The binder covers a mostly helical surface on a MarR family DNA-binding transcriptional regulator. One target helix presents glutamates, then small and hydrophobic side chains, then a basic stretch of lysine and arginines. Beside it lie the ends of two other helices and their glycine-containing loops. The binder, a 64-residue minibinder, meets this surface with two helices of its own.

Target sequence: MMRDEQEPAAASPETGVSAPGYSLDASAGHMLRRAHQRYQSMFQECAAGLGLTGPQFAALLRLSEMGRVTQNHLGRLAAMDSATVQGVVRRLVDRGLVQATADPQDRRIRILTITEAGAELLRAAQKAGRRANDSVLAPLSAVERRQLLAMLRRVAEG

Starting binder sequence: MSEAERLASEIKREIRERLQELYDASDRMSPGERKEAGEIFQPLVDLLYRVSKAQERARRESRQ

Predicted starting complex, target first:
Amino acid sequence: MMRDEQEPAAASPETGVSAPGYSLDASAGHMLRRAHQRYQSMFQECAAGLGLTGPQFAALLRLSEMGRVTQNHLGRLAAMDSATVQGVVRRLVDRGLVQATADPQDRRIRILTITEAGAELLRAAQKAGRRANDSVLAPLSAVERRQLLAMLRRVAEG
Amino acid sequence: MSEAERLASEIKREIRERLQELYDASDRMSPGERKEAGEIFQPLVDLLYRVSKAQERARRESRQ
């Protein structure tokens, strides 16, 4: 028998159609990852030349909507862990798109606002984001797009 | 308001007008043209920020 790298024998006997224990194409986690990767790629194409990543765009958008937020609150609003939001905020501050100040009552807390320059770049990025969203969802009808968003919201809110 | 501060404000207004022109024109551009427009848009945004910082610094120095 010349099968040195064979996986351990599956529970599926030779006599039947395979009885998979777990299929990646049936896995919500895997399919969500693939869909998100495609969105990220479309955003990068549509926003080419603007020098913003998807996470940076999401952060700017939330700041524009909320006005003043703490860095931790921004992380929650943009679905980022604390290390990711720290790096995103640092890059946005370095480019002059976001202003950070210390909370007077707790200097470990950073309060963030969008700058005039940040708002101008955000306007251009919003057009790119709309194009990327349309490109990702192009295989779906208008009804299917609404259904997908509703289901994703239910899944995300739990 | 000093002459330098007034000129800085005029420069910022001119930058915003050019940004608006690029923004408005982008709907008529191909993807390749939008990439080129973005490469122009970015340095104008940076310049807007830098003029704002210079203006801020000049105000602080004149108050001393």

All structures and binding effects described here come from computation, and none from measurement. Each step makes substitutions in the parent, the best binder so far, and is compared with it.

At the start, the binder's first helix runs from Arg16, paired with target Glu116, to Asp27, paired with target Lys127 and Arg131. Its second helix brings Phe41, Val45 and Leu48 against that same target helix, while Gln42 and Tyr49 reach toward the target's loops.

Step 1 makes p.Ser9Ile in the binder's first helix, and the variant ranks higher. Neither side chain keeps steady contact with the target, so the interface does not explain the gain. Isoleucine may help the binder's own helices pack, though that is conjecture. Ile9 is carried forward.

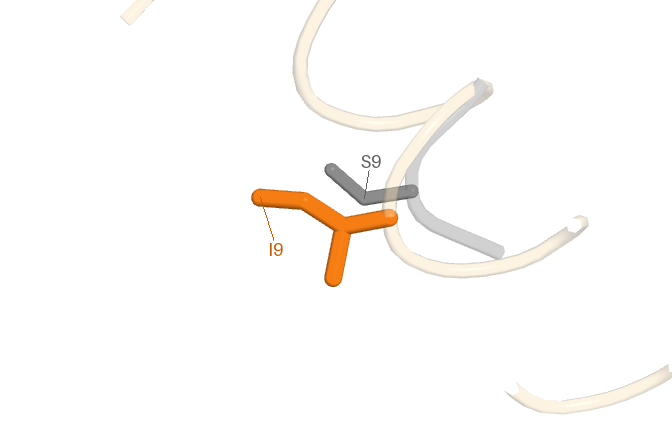
The p.Ser9Ile site, with no target residue near enough to draw; in the close-ups, the old side chain is gray, the new one orange and target residues blue. These views use one predicted model apiece and draw its polar contacts as dashes; the text follows the consensus of the predictions, so the two can differ.

Step 2, p.Leu48Ala in the second helix, underperforms badly in silico. Leucine rests against target Glu116 in the parent, whereas the alanine variant cannot be placed reliably on the target. Even a glutamate offers a nonpolar stem to lean on, and a methyl group is probably too short to reach it. The parent keeps Leu48.

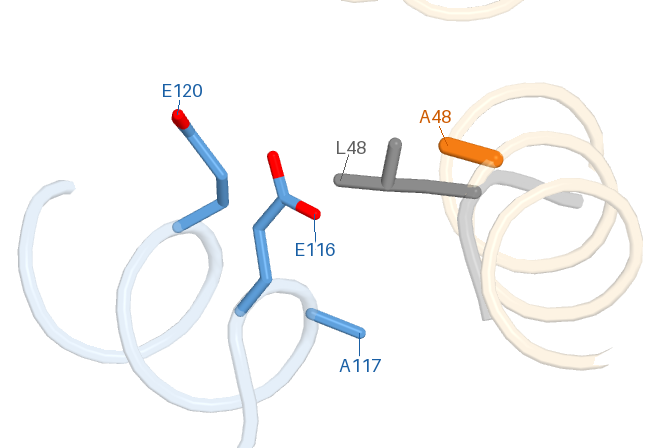
The p.Leu48Ala variant laid onto the parent's pose, with target Glu116, Ala117 and Glu120.

Step 3 combines p.Arg16Lys in the first helix with p.Asp46Trp in the second, and the result is expected to be a stronger binder. Lys16 preserves the salt bridge to target Glu116 and also lies against that side chain. Asp46 only grazed target Arg95, but Trp46 packs against it, as suits a broad aromatic ring beside an arginine. Either change could account for the gain, and both enter the parent.

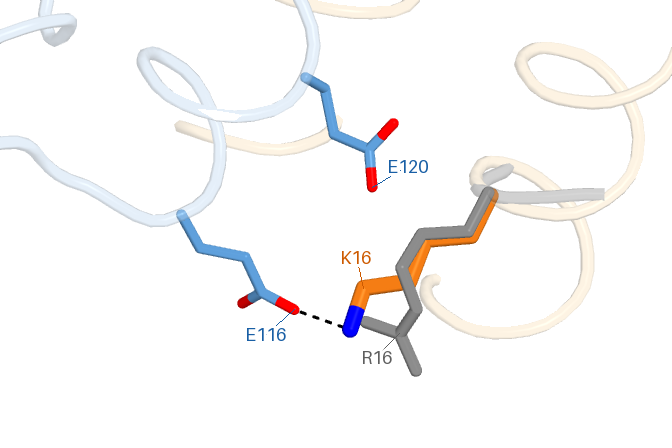
The p.Arg16Lys substitution, with target Glu116 and Glu120.

Step 4 pairs p.Leu19Asn with p.Lys35Arg and ranks far lower. In the parent, Leu19 on the first helix covers target Glu120, and Lys35 on the second leans on target Ala48. The variant has no dependable bound arrangement. Replacing a hydrophobic side chain with a polar amide looks the more disruptive change, but their effects cannot be separated. Neither is kept.

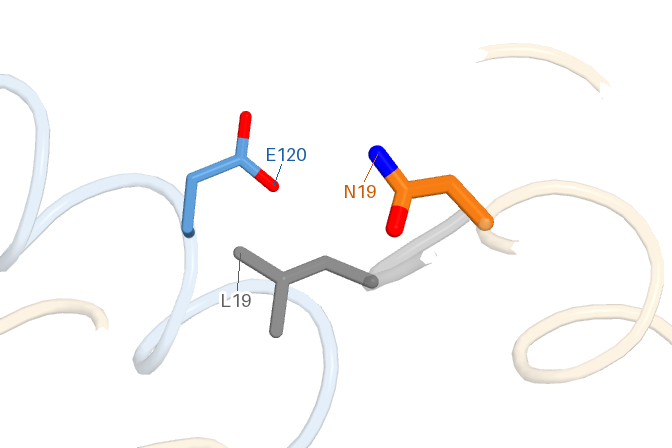
The p.Leu19Asn substitution beside target Glu120, with the variant laid onto the parent's pose.

In step 5, p.Tyr23Trp and p.Asp27Glu, both in the first helix, give what is expected to be a much weaker binder. Tyr23 lies along target Arg123, Ala124 and Lys127. Trp23 instead meets target Leu50 and Ala124, hydrogen bonding to the latter's backbone. Glu27 merely brushes target Lys127 and Arg131, losing the salt bridge Asp27 made to that lysine.

The rest of the interface shifts too. Binder Gln20, Ser26 and Arg34 lose contacts, while binder Lys16, Asp24 and Pro31 gain new ones with target Glu120, Lys127 and Glu45, respectively. This suggests the binder has settled into a less favorable position, and the pair is dropped.

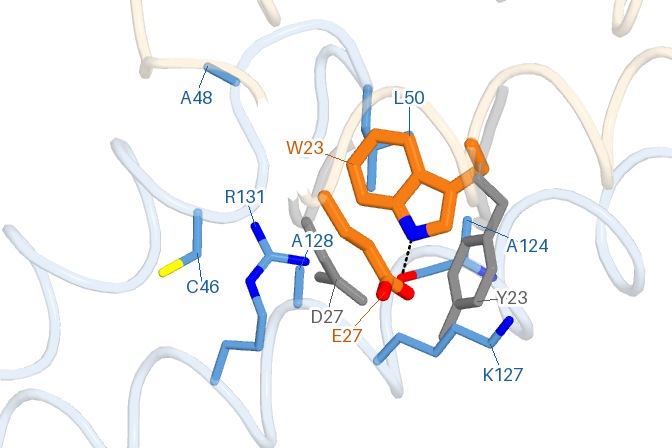
The p.Tyr23Trp and p.Asp27Glu substitutions, with the parent laid onto the new pose and target residues including Leu50, Ala124, Lys127 and Arg131.

Step 6 makes p.Tyr23Trp alone, which also ranks far below the parent. The backbone hydrogen bond to target Lys127 survives, but the ring again leaves target Arg123 and Lys127 for Leu50, staying against Ala124. Binder Ser26 loses its hydrogen bond to target Lys127, and binder Phe41 and Gln42 lose packing on target Glu120 and Gly49. Tryptophan is enough to cause a large drop, probably because its bulk disturbs the neighboring contacts. Tyr23 stays.

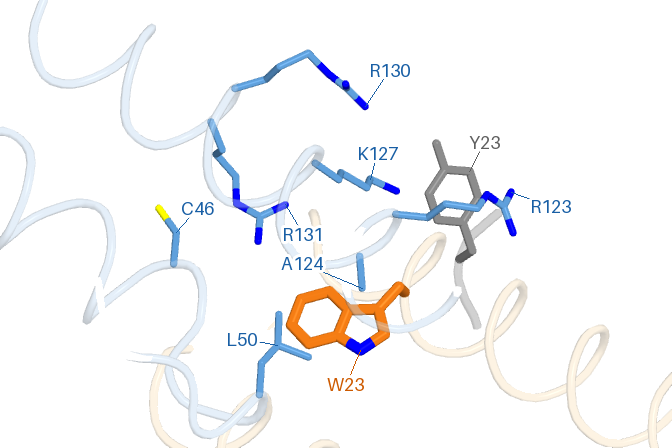
The p.Tyr23Trp substitution, with target residues including Leu50, Arg123, Ala124 and Lys127.

With p.Tyr23Asn, step 7 ranks about level with the parent. Asparagine gives up target Arg123 but still touches Ala124 and Lys127 and retains the backbone hydrogen bond. Binder Lys16 gains packing on target Glu120, while binder Gln20 and Ser26 lose their hydrogen bonds to target Arg123 and Lys127. An aromatic ring thus seems optional here, and those lost bonds alone are unlikely to explain the tryptophan results. The parent is unchanged.

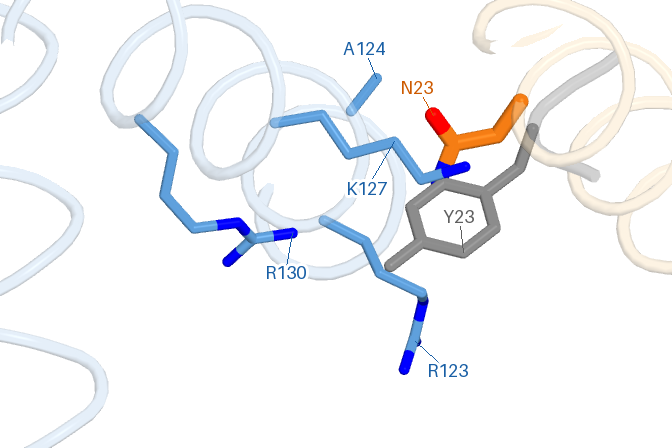
The p.Tyr23Asn substitution, with target Arg123, Ala124, Lys127 and Arg130.

Step 8 introduces p.Gln20Ile in the first helix, and a much weaker binder is expected. Glutamine hydrogen bonds to target Arg123, which isoleucine's side chain cannot do, and no convincing complex emerges. Since that bond vanished at little cost in step 7, the trouble may lie in putting a branched, nonpolar group beside the charged arginine. Gln20 is retained.

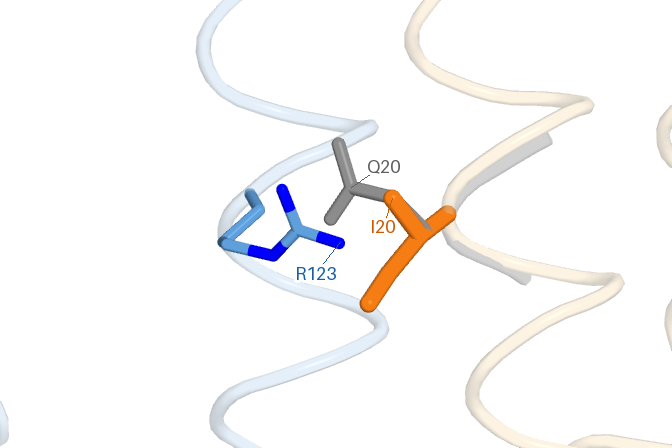
The p.Gln20Ile variant laid onto the parent's pose, with target Arg123.

Step 9 brings together p.Asp24Gln and p.Val45Trp, and it underperforms by a wide margin in silico. Asp24, on the first helix, only skims target Lys127, while Val45, on the second, nestles against target Ala117 and Leu121. The variant's placement is uncertain. Crowding that compact hydrophobic contact with tryptophan is a plausible cause, although neither substitution is isolated. Both are discarded.

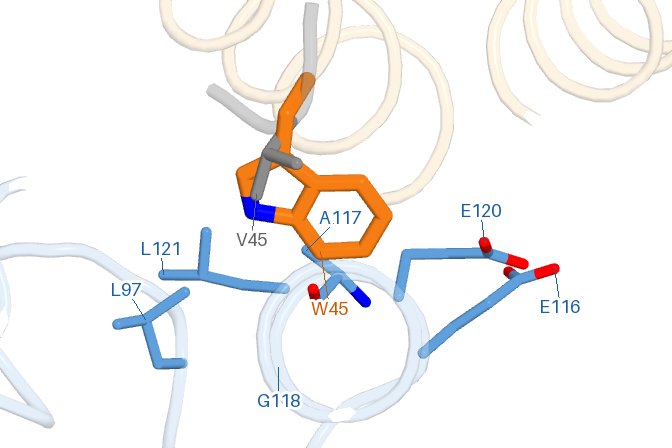
The p.Val45Trp substitution in the variant laid onto the parent's pose, with target residues including Leu97, Ala117 and Leu121.

Step 10 shortens a second-helix side chain with p.Gln42Asn, leaving the ranking essentially unchanged. Glutamine hydrogen bonds to target Arg95 and the Gly49 backbone, and packs against target Gly49 and Leu50. Asparagine keeps those bonds and the Leu50 contact, trading the Gly49 packing for a bond to the Leu50 backbone. Either amide appears to fit, and Gln42 stays.

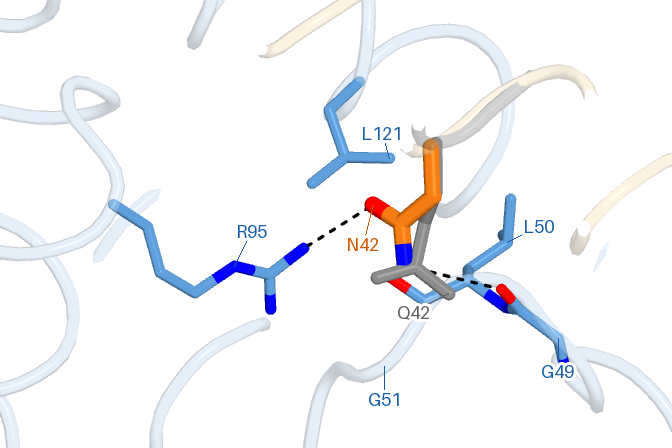
The p.Gln42Asn substitution, with target Gly49, Leu50, Gly51, Arg95 and Leu121.

Step 11 reverses a charge on the second helix with p.Glu39Arg, which outperforms the parent in silico. Both side chains make only glancing contact with target Gly49, so no new interaction accounts for the gain. Longer-range electrostatics or an effect within the binder could contribute. Arg39 becomes part of the parent.

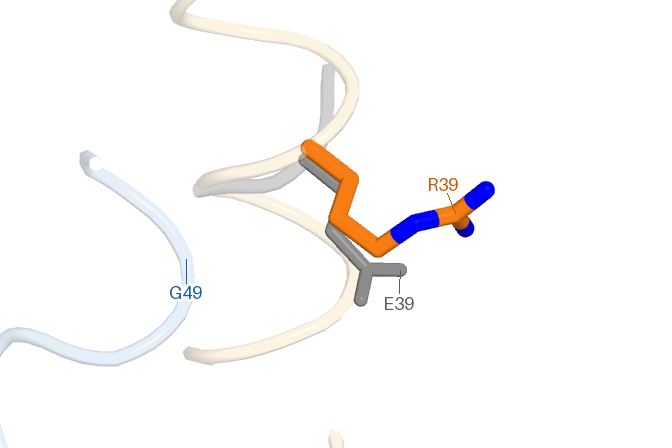
The p.Glu39Arg substitution beside target Gly49.

For p.Asp24Thr, in step 12, predicted binding is about the same. Threonine stays at the fringe of target Lys127, as aspartate did, so the negative charge seems dispensable. This points further toward Trp45 as the problem in step 9, though glutamine at 24 remains untested alone. The parent keeps Asp24.

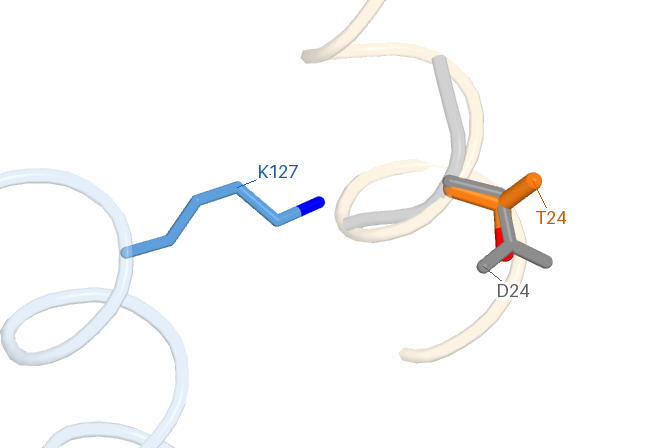
The p.Asp24Thr substitution beside target Lys127.

Step 13 joins p.Ser26Trp in the first helix with p.Gln42Ala in the second, and the variant ranks much lower. Ser26 hydrogen bonds to target Lys127 and makes a backbone hydrogen bond with Arg131, whereas Trp26 lies against target Leu50. Ala42 holds none of glutamine's contacts with target Gly49, Leu50 and Arg95. A new hydrogen bond from binder Ser52 to target Glu116 evidently fails to compensate. This step cannot apportion the loss, and neither substitution is adopted.

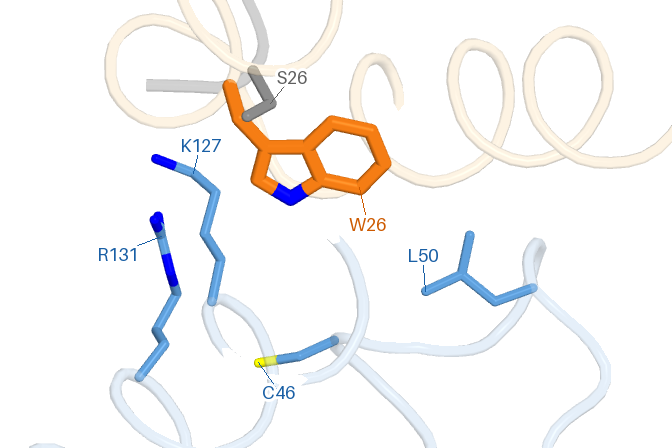
The p.Ser26Trp substitution, with target Cys46, Leu50, Lys127 and Arg131.

Step 14, p.Leu48Tyr, is expected to bind far more weakly. Leu48 now sits against target Glu116, Ala117 and Glu120, and with tyrosine the binder finds no reliable position. Taken with the alanine result, this suggests a size-matched fit, which a small side chain underfills and a long, rigid ring overcrowds. Leucine remains.

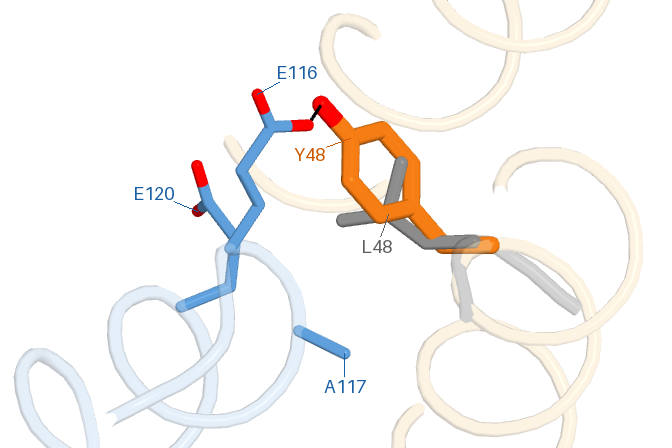
The p.Leu48Tyr variant laid onto the parent's pose, with target Glu116, Ala117 and Glu120.

Step 15 makes p.Ile40Glu in the second helix and performs on a par with the parent in silico. Neither residue steadily engages the target, which may be why so large a chemical change is tolerated. Binder Asp27 gains packing on target Lys127, and binder Phe41 loses it on target Glu120. The substitution is not carried forward.

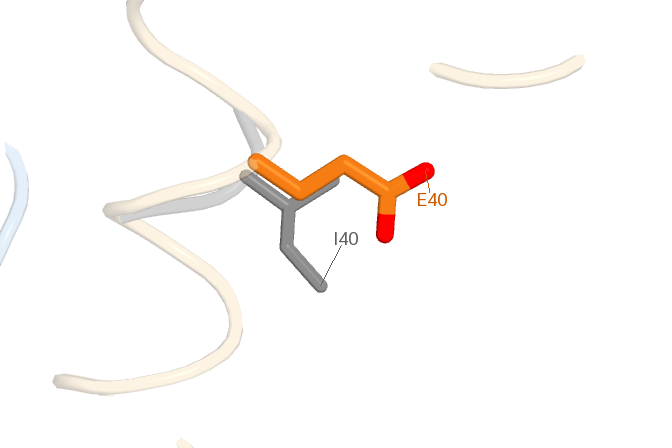
The p.Ile40Glu site, with no target residue near enough to draw.

In step 16, p.Lys53Arg makes no appreciable difference to the ranking. This second-helix position keeps its positive charge and has no lasting target contact with either side chain. Lys53 stays in the parent.

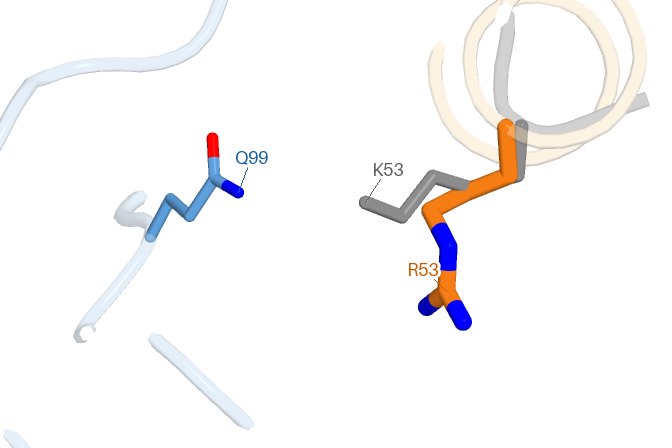
The p.Lys53Arg substitution, with target Gln99.

Step 17 makes p.Ser26Trp by itself, and it underperforms heavily in silico. Serine's bonds with target Lys127 and Arg131 give way to packing on target Leu50 and a hydrogen bond to the target's Cys46 backbone. Binder Arg34 moves from target Arg131 to Glu45, Cys46 and Ala48, and binder Phe41 loses target Glu120. As at position 23, tryptophan reaches Leu50 but seems to pull the interface out of register. It suffices for a drop like that in step 13, and Ser26 is kept.

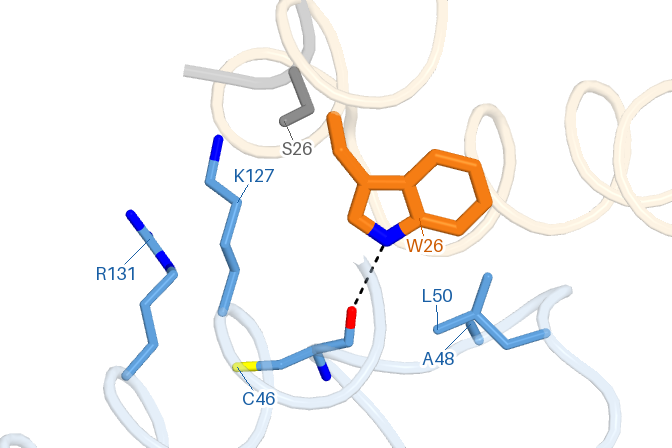
The p.Ser26Trp substitution, with target Cys46, Ala48, Leu50, Lys127 and Arg131.

Step 18 makes p.Gln42Ala by itself and ranks alongside the parent. Alanine still touches target Leu50 but loses the Gly49 contacts and the hydrogen bond to Arg95. Glutamine's bonds apparently add little net benefit, perhaps because water satisfies those polar groups about as well. That leaves Trp26 as the likely cause in step 13. The parent retains Gln42.

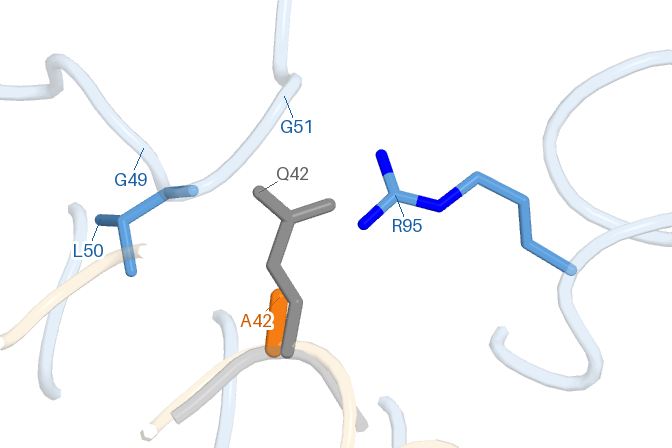
The p.Gln42Ala substitution, with target Gly49, Leu50, Gly51 and Arg95.

Step 19, p.Arg28Ser in the first helix, is expected to bind about as well as the parent. Neither side chain makes a sustained target contact, consistent with the small effect of removing this charge. Arg28 stays.

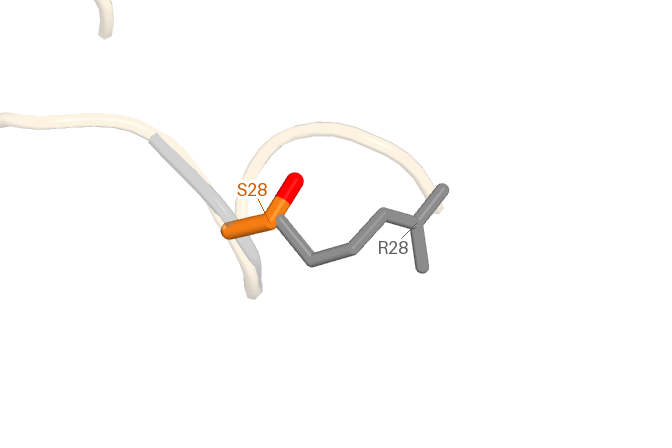
The p.Arg28Ser site, with no target residue near enough to draw.

The best design overall is the one from step 11, carrying p.Ser9Ile, p.Arg16Lys, p.Glu39Arg and p.Asp46Trp. It ranks far higher than the starting binder, and its interface is predicted with confidence. It also shows a salt bridge from binder Lys12 to target Glu116 that the start lacked.

Final binder sequence: MSEAERLAIEIKREIKERLQELYDASDRMSPGERKEAGRIFQPLVWLLYRVSKAQERARRESRQ

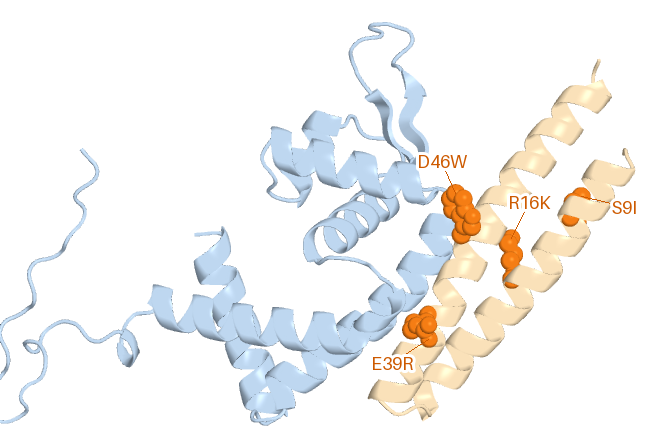
The whole final complex, with the target pale blue, the binder pale orange and the side chains that differ from the start as orange spheres.

Against this target, the predictions favor a closely fitted hydrophobic center. Binder Leu19, Phe41, Val45 and Leu48 cover target Leu50, Ala117, Leu121, Ala124 and the adjoining glutamates. The evidence is clearest for leucine at 48, where both a smaller and a larger side chain fare badly. Leu19 and Val45 are changed only in pairs, and Phe41 is untested.

Around that center, the favored design places lysines at 12 and 16 by target Glu116, polar Gln20 by target Arg123, and small Ser26 and acidic Asp27 by target Lys127 and Arg131. Trp46 against target Arg95 is favored jointly with Lys16, while Ile9 and Arg39 help for reasons the contacts do not reveal. Position 23 accepts tyrosine or asparagine, 42 accepts an amide or alanine, and 24, 28, 40 and 53 each tolerate the single substitution tried alone there.

The predictions argue against tryptophan at 23 or 26, isoleucine at 20, and alanine or tyrosine at 48. With less certainty, they also discourage a polar residue at 19 and extra bulk at 45.